Researcher: The target is small ribosomal subunit protein bS6 from Actinomycetota: MMIGYEILLMLDPELPDDRQEEIVARVREGIEGSGGSWGAHDVWGRRRLAYEIDHKAEGVYHLLTFDAEPEALAEVSRVLKITDGVMRHLAVKRTEATGPARPLETRVEHRQDSEDQATPVG

The starting nanobody, numbered sequentially along its chain, is: QVQLQESGGGLVQAGGSLRLSCAASGSITSNNVAGWYRQAPGKQREFVAISYRGATDDAGSVKGRFTISRDNAKNTVYLQMNSLEPEDTAVYYCNVFNPYDDYWGQGTQVTVSA

Here is the predicted structure of the unmutated complex.
């Protein structure tokens, strides 16, 4: 029903910051308005000074994370394809593979113990 | 610091195929975005293909003919180029990036003769 998605969004590098924020807000509104839940927004190009290096990607990248139904993703994708300033986007379904065991959460504040494991395998 | 090296370019007749490889000199994290770009003489560099976590996209001009793939265990990105046309003649560049780093190769020449 609800599926975890990521969208890697590539925007025109000359878009002003407020226009970039407007595009992302529209995606968020579409997701939340369809009953989905917004996760995160990570601005790769803006936060990094990557475009000040000798070579540049052909866009400014944003990573958007959310949970939604497939139909909501399809509508967001359709809107992005016709939105000025959006060069392209990649939608990635977050795999429900049984990931690696998550780290144990330690609730006992005890004295630390050192331990070592030296079991090389040839 | 990762260095990228493209290989597999060369001279090929129209209708032919080539496979480009992009080998990384070090470890690339699973969150890296891989891409191919090309630049013909006197033209702007243009997007060819991109891959992120198994999703891919291609430029319309190469759709159905070129396929990006990657082998993270070998730190290598590939571009399979089929049904080549003279208009595909260009220097092809590999790009790998993440939120912190942006790496480019030096390019490999692909020349497609009529």
């Amino acid at each position: 029903m609800m599926i975890g998605y990521e969208i890697l969004l590539m925007l025109d590098p000359e878009l002003p910051d407020d226009r970039q924020e407007e595009i992302v807000a529209r995606v968020r509104e579409g997701i939340e308005g369809s009953g989905g839940s917004w996760g995160a927004h990570d601005v790769w190009g803006r936060r990094r000074l990557a475009y000040e290096i000798d070579h540049k990607a052909e866009g400014v990248y944003h990573l958007l994370t959310f949970d939604a139904e497939p139909e909501a993703l399809a509508e967001v994708s359709r809107v992005l394809k016709i939105t000025d300033g959006v060069m392209r986007h990649l939608a990635v379904k977050r795999t429900e593979a049984t990931g690696p065991a998550r780290p144990l959460e330690t609730r006992v504040e005890h004295r630390q113990d050192s331990e070592d494991q030296a079991t090389p395998v040839g | 610091q990762v260095q990228l090296q493209e290989s597999g370019g060369g001279l090929v007749q129209a209708g032919g195929s080539l496979r480009l490889s992009c080998a990384a000199s070090g470890s690339i994290t699973s969150n890296n975005v891989a891409g191919w770009y090309r630049q013909a003489p006197g033209k702007q560099r243009e997007f060819v293909a991109i891959s992120y976590r198994g999703a891919t996209d291609d430029a319309g001009s190469v759709k159905g003919r070129f396929t990006i793939s990657r082998d993270n265990a070998k730190n290598t990105v590939y571009l399979q180029m089929n049904s080549l046309e003279p208009e595909d003649t260009a220097v092809y560049y590999c790009n790998v990036f993440n939120p912190y780093d942006d790496y480019w190769g030096q390019g490999t020449q692909v020349t497609v003769s009529a």

Where does it sit?

Modeller: All structures and binding effects here are computed, not measured. The nanobody covers a sheet face including target Leu8, Tyr61, Leu63, Leu90 and Val92, with Trp44 alongside. Binder Arg53 and Asp57 form salt bridges with target Glu6 and Arg88, respectively.

Researcher: What does Arg53Gln/Tyr100Asp/Tyr103Arg do?

Modeller: Predicted binding is about unchanged, so the starting design stays. In CDR2, Gln53 gives up the salt bridge to target Glu6 but still touches Val92 and reaches Gln117. Neither new CDR3 residue makes steady contact.

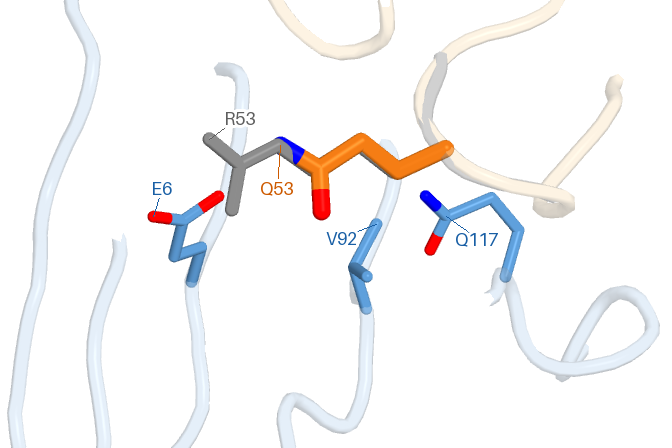
Arg53Gln near target Glu6, Val92 and Gln117, with the old side chain in gray, the new in orange and target residues in blue. These views use one predicted model apiece and draw its polar contacts as dashes; the text follows the consensus of the predictions, so the two can differ.

Researcher: And Asn31Gly/Asp58Tyr/Asp101Trp?

Modeller: This mutant is predicted to bind better and becomes the current lead. The pose shifts, but the contacts offer little explanation: Gly31 in CDR1 grazes target Trp44 as before, CDR2 position 58 stays unengaged, and Trp101 in CDR3 only brushes target Arg47.

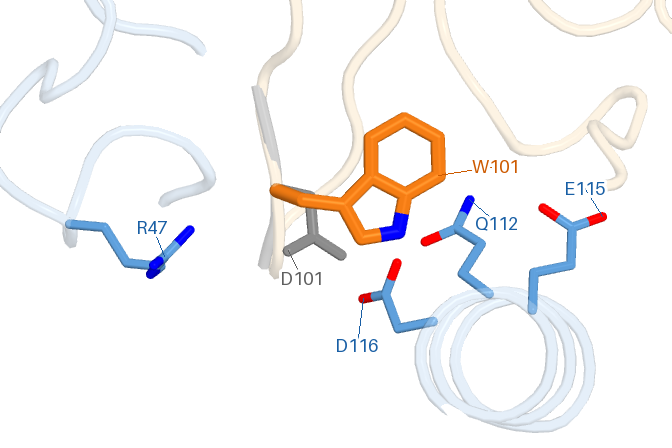
Asp101Trp with target Arg47, Gln112, Glu115 and Asp116.

Researcher: What about Phe97Leu, in CDR3?

Modeller: It brings a predicted gain and is carried forward. Leucine keeps the packing against target Trp44 and Tyr61 and adds Gly45. Binder residues 98 and 99 gain backbone hydrogen bonds to that glycine, and framework Arg45 pairs with target Glu52. The smaller side chain probably lets CDR3 settle closer.

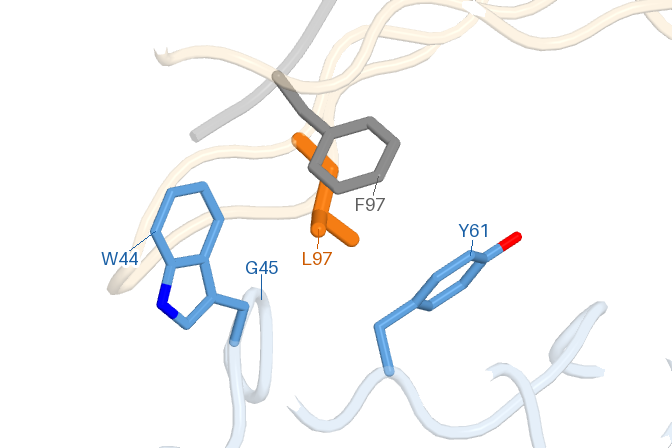
Phe97Leu with target Trp44, Gly45 and Tyr61.

Researcher: And Pro99Leu, further along that loop?

Modeller: It scores far below the current lead. Leucine still touches target Trp44, but the backbone bond to Gly45 goes, as does binder Arg45's bridge to target Glu52. It may be a poor trade to lose proline's rigidity while placing a hydrophobic group against target Asp42.

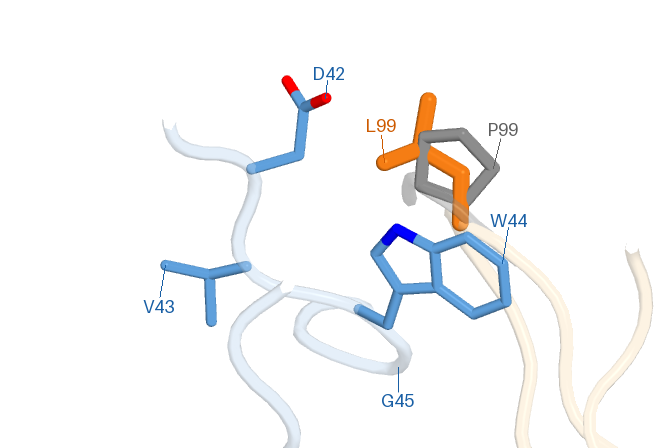
Pro99Leu with target Asp42, Val43, Trp44 and Gly45.

Researcher: How does Gly31Trp/Gly54Ile/Leu97Ile fare?

Modeller: It scores about level, so the current lead stands. Ile97 holds target Trp44 and Tyr61 but loses Gly45, while Ile54 in CDR2 finds target Glu96. Despite its bulk, Trp31 adds no real contact.

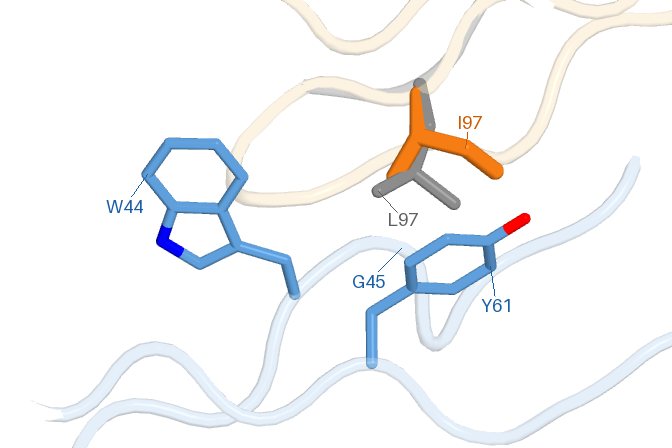
Leu97Ile with target Trp44, Gly45 and Tyr61.

Researcher: What happens with Ile50Leu/Leu97Phe/Asn98Glu/Tyr100Phe?

Modeller: A large predicted loss. Phe97 retains only target Tyr61, and binder positions 98 and 100 lose their backbone bonds to target Gly45, Arg46 and Arg47. In CDR2, Leu50 trades target Met10 for Arg88. CDR3 seems to slip out of alignment, though no single substitution can be blamed.

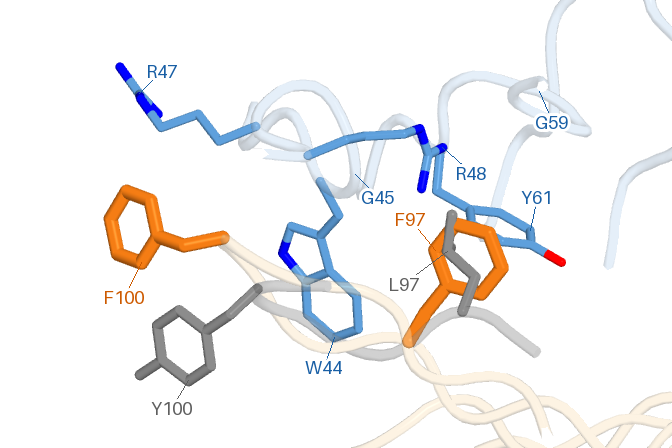
Leu97Phe/Tyr100Phe with target Trp44, Gly45, Arg47 and Tyr61.

Researcher: And Gly31Asn/Val33Leu/Tyr52Phe/Trp101Asp?

Modeller: This is predicted to bind worse. In CDR2, Phe52 lacks the hydroxyl that can hydrogen-bond to target Glu6, and in CDR1, Leu33 leaves target Trp44 for Tyr61. In the current lead, Trp101 lies against target Arg47, Arg48 and Leu49; aspartate only skims Arg48, despite their opposite charges.

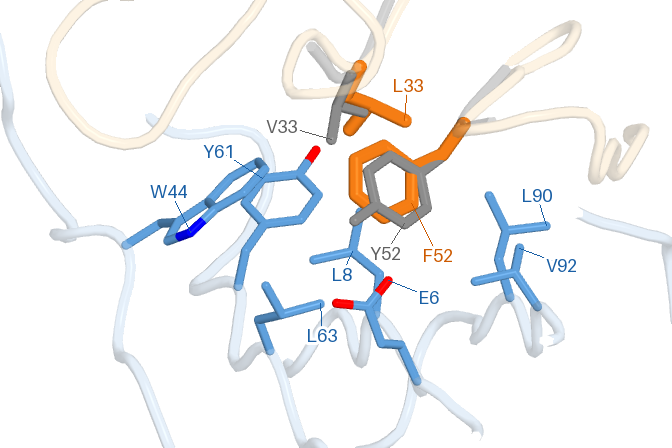
Tyr52Phe/Val33Leu with target Glu6, Leu8, Trp44 and Tyr61.

Researcher: What of Ile50Lys/Leu97Ile/Pro99Phe?

Modeller: It scores far lower, with no reliable placement on the target. Ile97 appeared in a neutral mutant, so suspicion falls more on the others: Lys50 puts a charge where isoleucine met target Met10 and Leu90, and Phe99 replaces proline with a bulky ring.

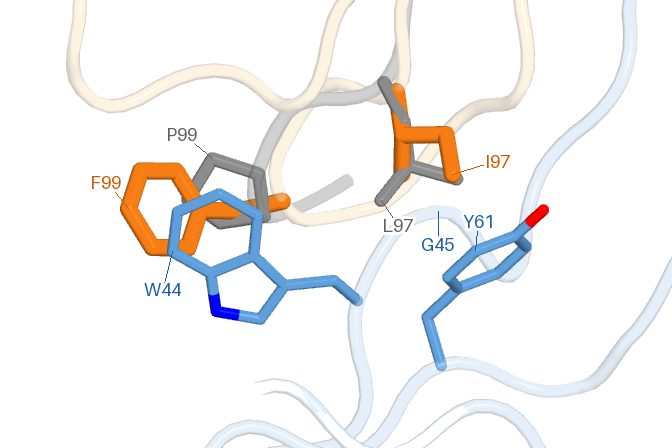
Pro99Phe/Leu97Ile overlaid on the earlier pose, with target Trp44, Gly45 and Tyr61.

Researcher: How about Gly31Asp/Tyr100Phe/Trp101Ser?

Modeller: It is computed to be strongly unfavorable. Asp31 lands near target Glu115, a likely repulsion. Phe100 rests on target Arg48 without the earlier backbone bonds, and little Ser101 keeps none of tryptophan's packing. Binder Arg45 also loses its bridges to target Glu52 and Glu58.

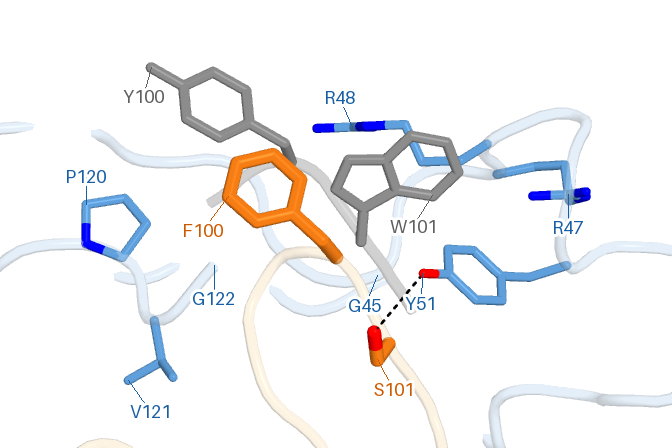
Tyr100Phe/Trp101Ser with target Gly45, Arg47, Arg48 and Tyr51.

Researcher: And Gly31Arg/Ile50Gly/Trp101Tyr?

Modeller: The mutant is predicted to bind much worse. Arg31 gains a salt bridge to target Glu6, but Gly50 has no side chain to cover target Met10 and Leu90, and Tyr101 makes no lasting contact. The new charge pair apparently cannot repay the lost packing.

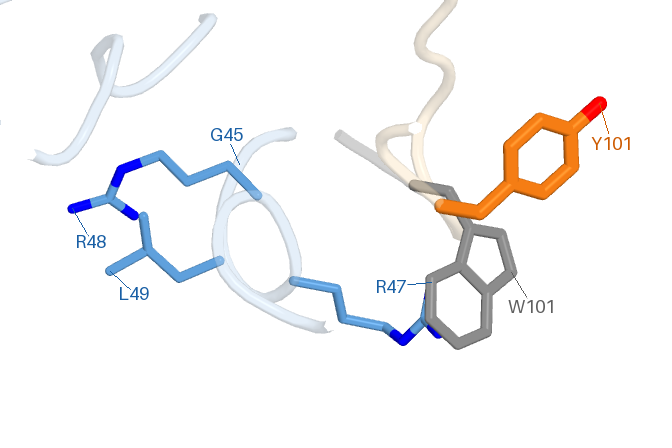
Trp101Tyr with target Gly45, Arg47, Arg48 and Leu49.

Researcher: What does Tyr52Asn/Gly54Leu/Leu97Trp/Tyr100Gln give?

Modeller: A steep predicted loss, with too uncertain a pose to read contacts. Binder Tyr52 had spanned target Leu8, Trp44, Leu63 and Val92, which asparagine probably cannot do. Trp97 may also crowd a spot that suits leucine.

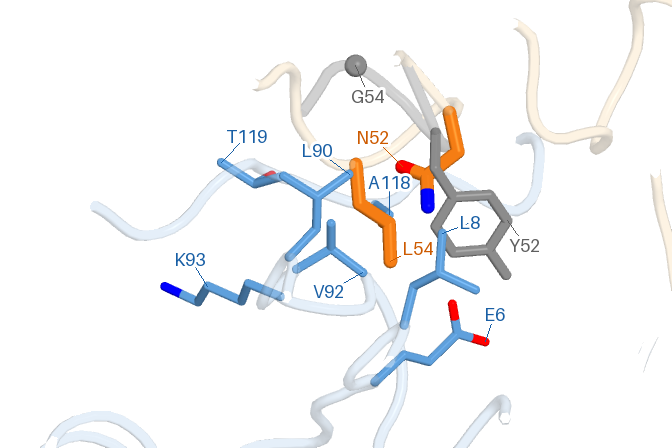
Tyr52Asn/Gly54Leu overlaid on the earlier pose, with target Glu6, Leu8, Leu90 and Val92.

Researcher: And Tyr52Asp/Arg53Phe/Pro99Ile/Asp102Ser?

Modeller: This scores far below the current lead, and the complex is poorly defined. Asp52 would put a negative charge beside target Glu6 just as Phe53 removes that residue's positive partner. In CDR3, Ser102 cannot keep aspartate's salt bridge to target Arg48.

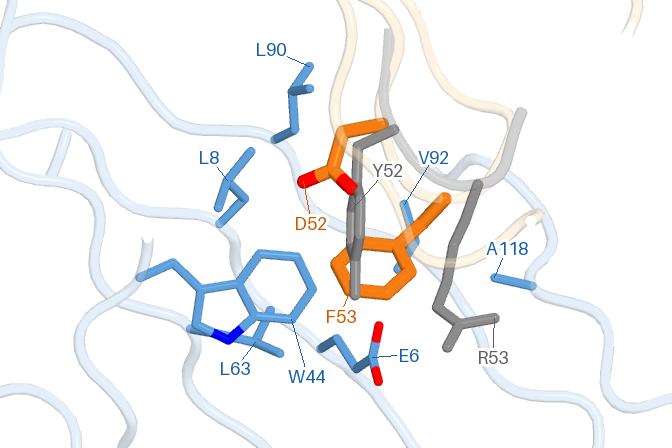
Tyr52Asp/Arg53Phe overlaid on the earlier pose, with target Glu6, Leu8, Trp44 and Val92.

Researcher: What about Ala55Val/Asn98Asp/Pro99Arg/Tyr103Arg?

Modeller: It is predicted to bind better and takes over as the current lead. In CDR2, Val55 keeps target Leu90 and reaches Val92 and Ala118. Arg99 preserves the contacts with target Trp44 and Gly45 and adds a salt bridge to Asp42, which Leu99 could not offer. Asp98's backbone bonds to target Arg48.

Arg103 leaves target Leu49 for Glu52 and Asp54, and binder Asp102 gains backbone bonds to both. Some contacts go, including binder Arg45's bridge to target Glu52. Better charge matching plausibly helps, but the credit belongs to the set.

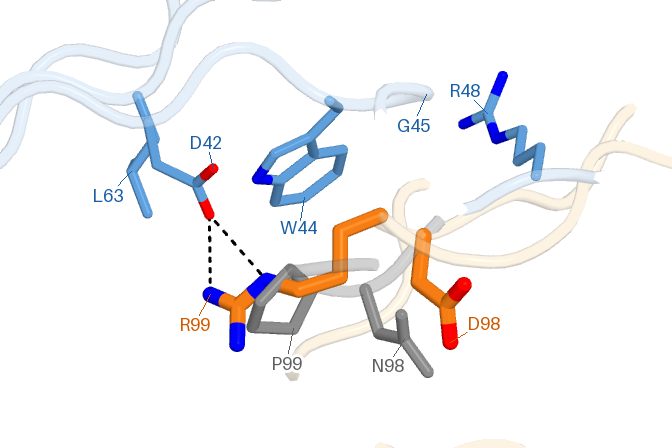
Pro99Arg/Asn98Asp with target Asp42, Trp44, Gly45 and Arg48.

Researcher: How does Val33Ile/Val55Gly/Asp98Thr compare?

Modeller: Predicted binding is far worse, and no dependable pose emerges. Gly55 gives up the side chain lying on target Leu90 and Val92, Ile33 adds bulk by target Trp44 and Tyr61, and Thr98 removes a negative charge near target Arg48. Any could contribute.

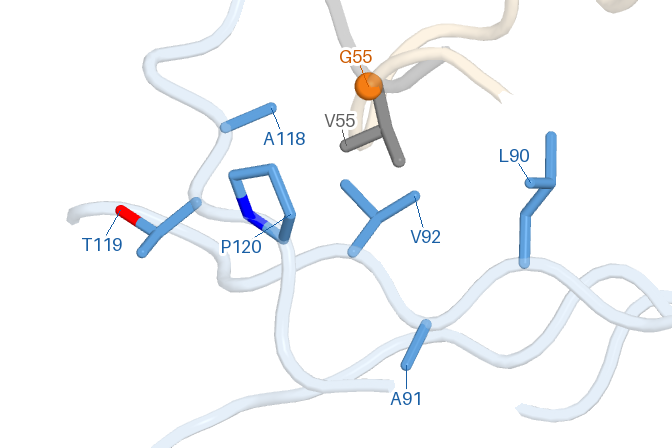
Val55Gly overlaid on the earlier pose, with target Leu90, Val92 and Ala118.

Researcher: And Gly54Ser/Leu97Val/Tyr100Phe?

Modeller: This is computed to be unfavorable. The shorter Val97 touches target Tyr61 but misses Trp44, and Ser54 holds nothing. Phe100 makes backbone bonds to target Arg46 and Arg47, but binder Asp102 loses its links to target Arg48 and Glu52, suggesting a less useful seating of CDR3.

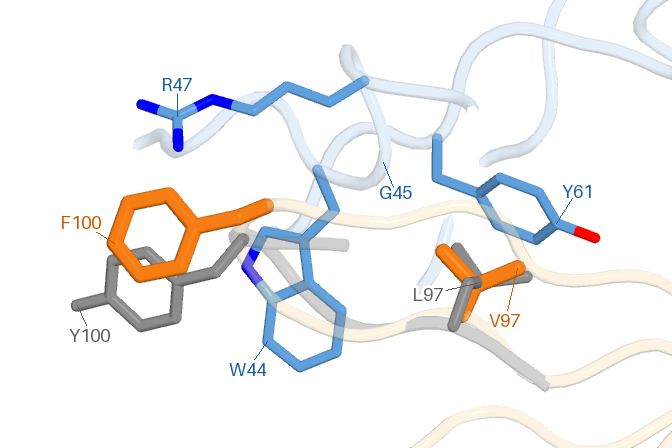
Tyr100Phe/Leu97Val with target Trp44, Gly45, Arg47 and Tyr61.

Researcher: What comes of Ser30Thr/Gly54Asp/Val55Leu/Asp102Tyr?

Modeller: A large predicted loss. Tyr102 touches target Ala57 but forfeits the salt bridge to Arg48 and backbone bonds to Glu52 and Asp54. Leu55 keeps most of valine's packing, and positions 30 and 54 had only glancing contacts, so Asp102 looks the likeliest sacrifice to matter.

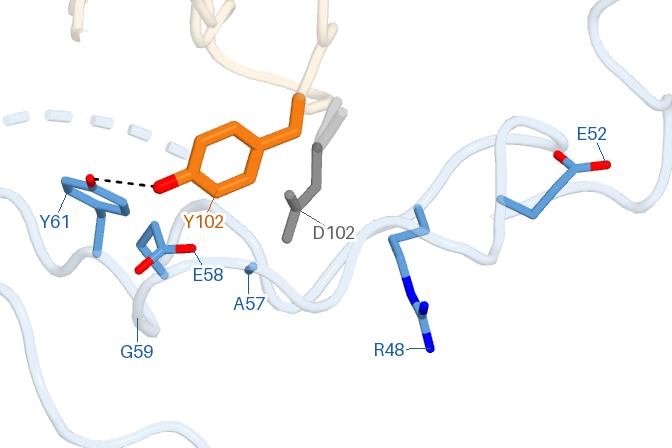
Asp102Tyr with target Arg48, Glu52, Ala57 and Glu58.

Researcher: And Asp98Leu?

Modeller: It scores far below the current lead. The bond to target Arg48 disappears, and binder Asp102 and Arg103 lose hydrogen bonds along the target stretch from Glu52 to Asp54. Since Asp98 bonded through its backbone, the side chain probably acts indirectly, steadying the loop or complementing the nearby positive charge.

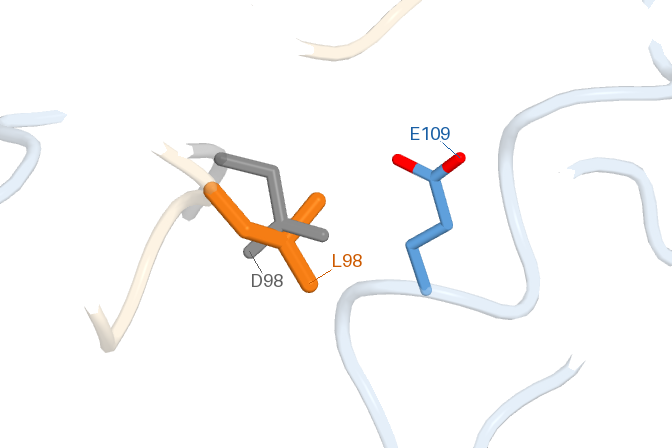
Asp98Leu with target Glu109, the old binder overlaid on the new pose.

Researcher: Which design is best overall?

Modeller: The one combining Asn31Gly/Asp58Tyr/Asp101Trp, Phe97Leu and Ala55Val/Asn98Asp/Pro99Arg/Tyr103Arg. It is predicted to bind far better than the start, with a confidently modelled interface: QVQLQESGGGLVQAGGSLRLSCAASGSITSGNVAGWYRQAPGKQREFVAISYRGVTDYAGSVKGRFTISRDNAKNTVYLQMNSLEPEDTAVYYCNVLDRYWDRWGQGTQVTVSA

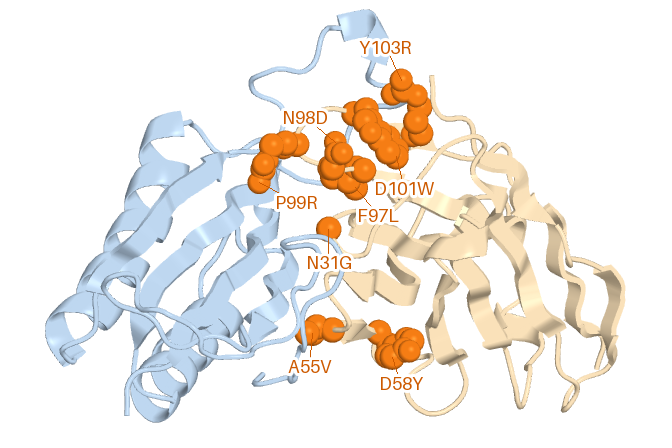
The final complex, target in pale blue and binder in pale orange, with side chains that differ from the start as orange spheres.

Researcher: So what does this target want from a binder?

Modeller: The predictions favor hydrophobic packing on the sheet, bordered by matched charges. Binder Val33 and Leu97 cover target Trp44 and Tyr61, while Ile50 and Val55 cover Leu90. Binder Tyr52 suits the patch around target Leu8, Leu63 and Val92 while hydrogen-bonding to Glu6. Binder Arg53 also pairs with that glutamate, though a mutant without it holds level.

In CDR3, they favor Arg99 facing target Asp42, Asp98 and Asp102 near target Arg48, and Arg103 beside target Glu52 and Asp54, with the backbone free to bond along the target. The clearest single-substitution lessons are leucine over phenylalanine at 97, and avoiding leucine at 98 and 99. With less certainty, because other substitutions come along, avoid glycine or lysine at 50, small polar residues at 52, and replacing Asp102.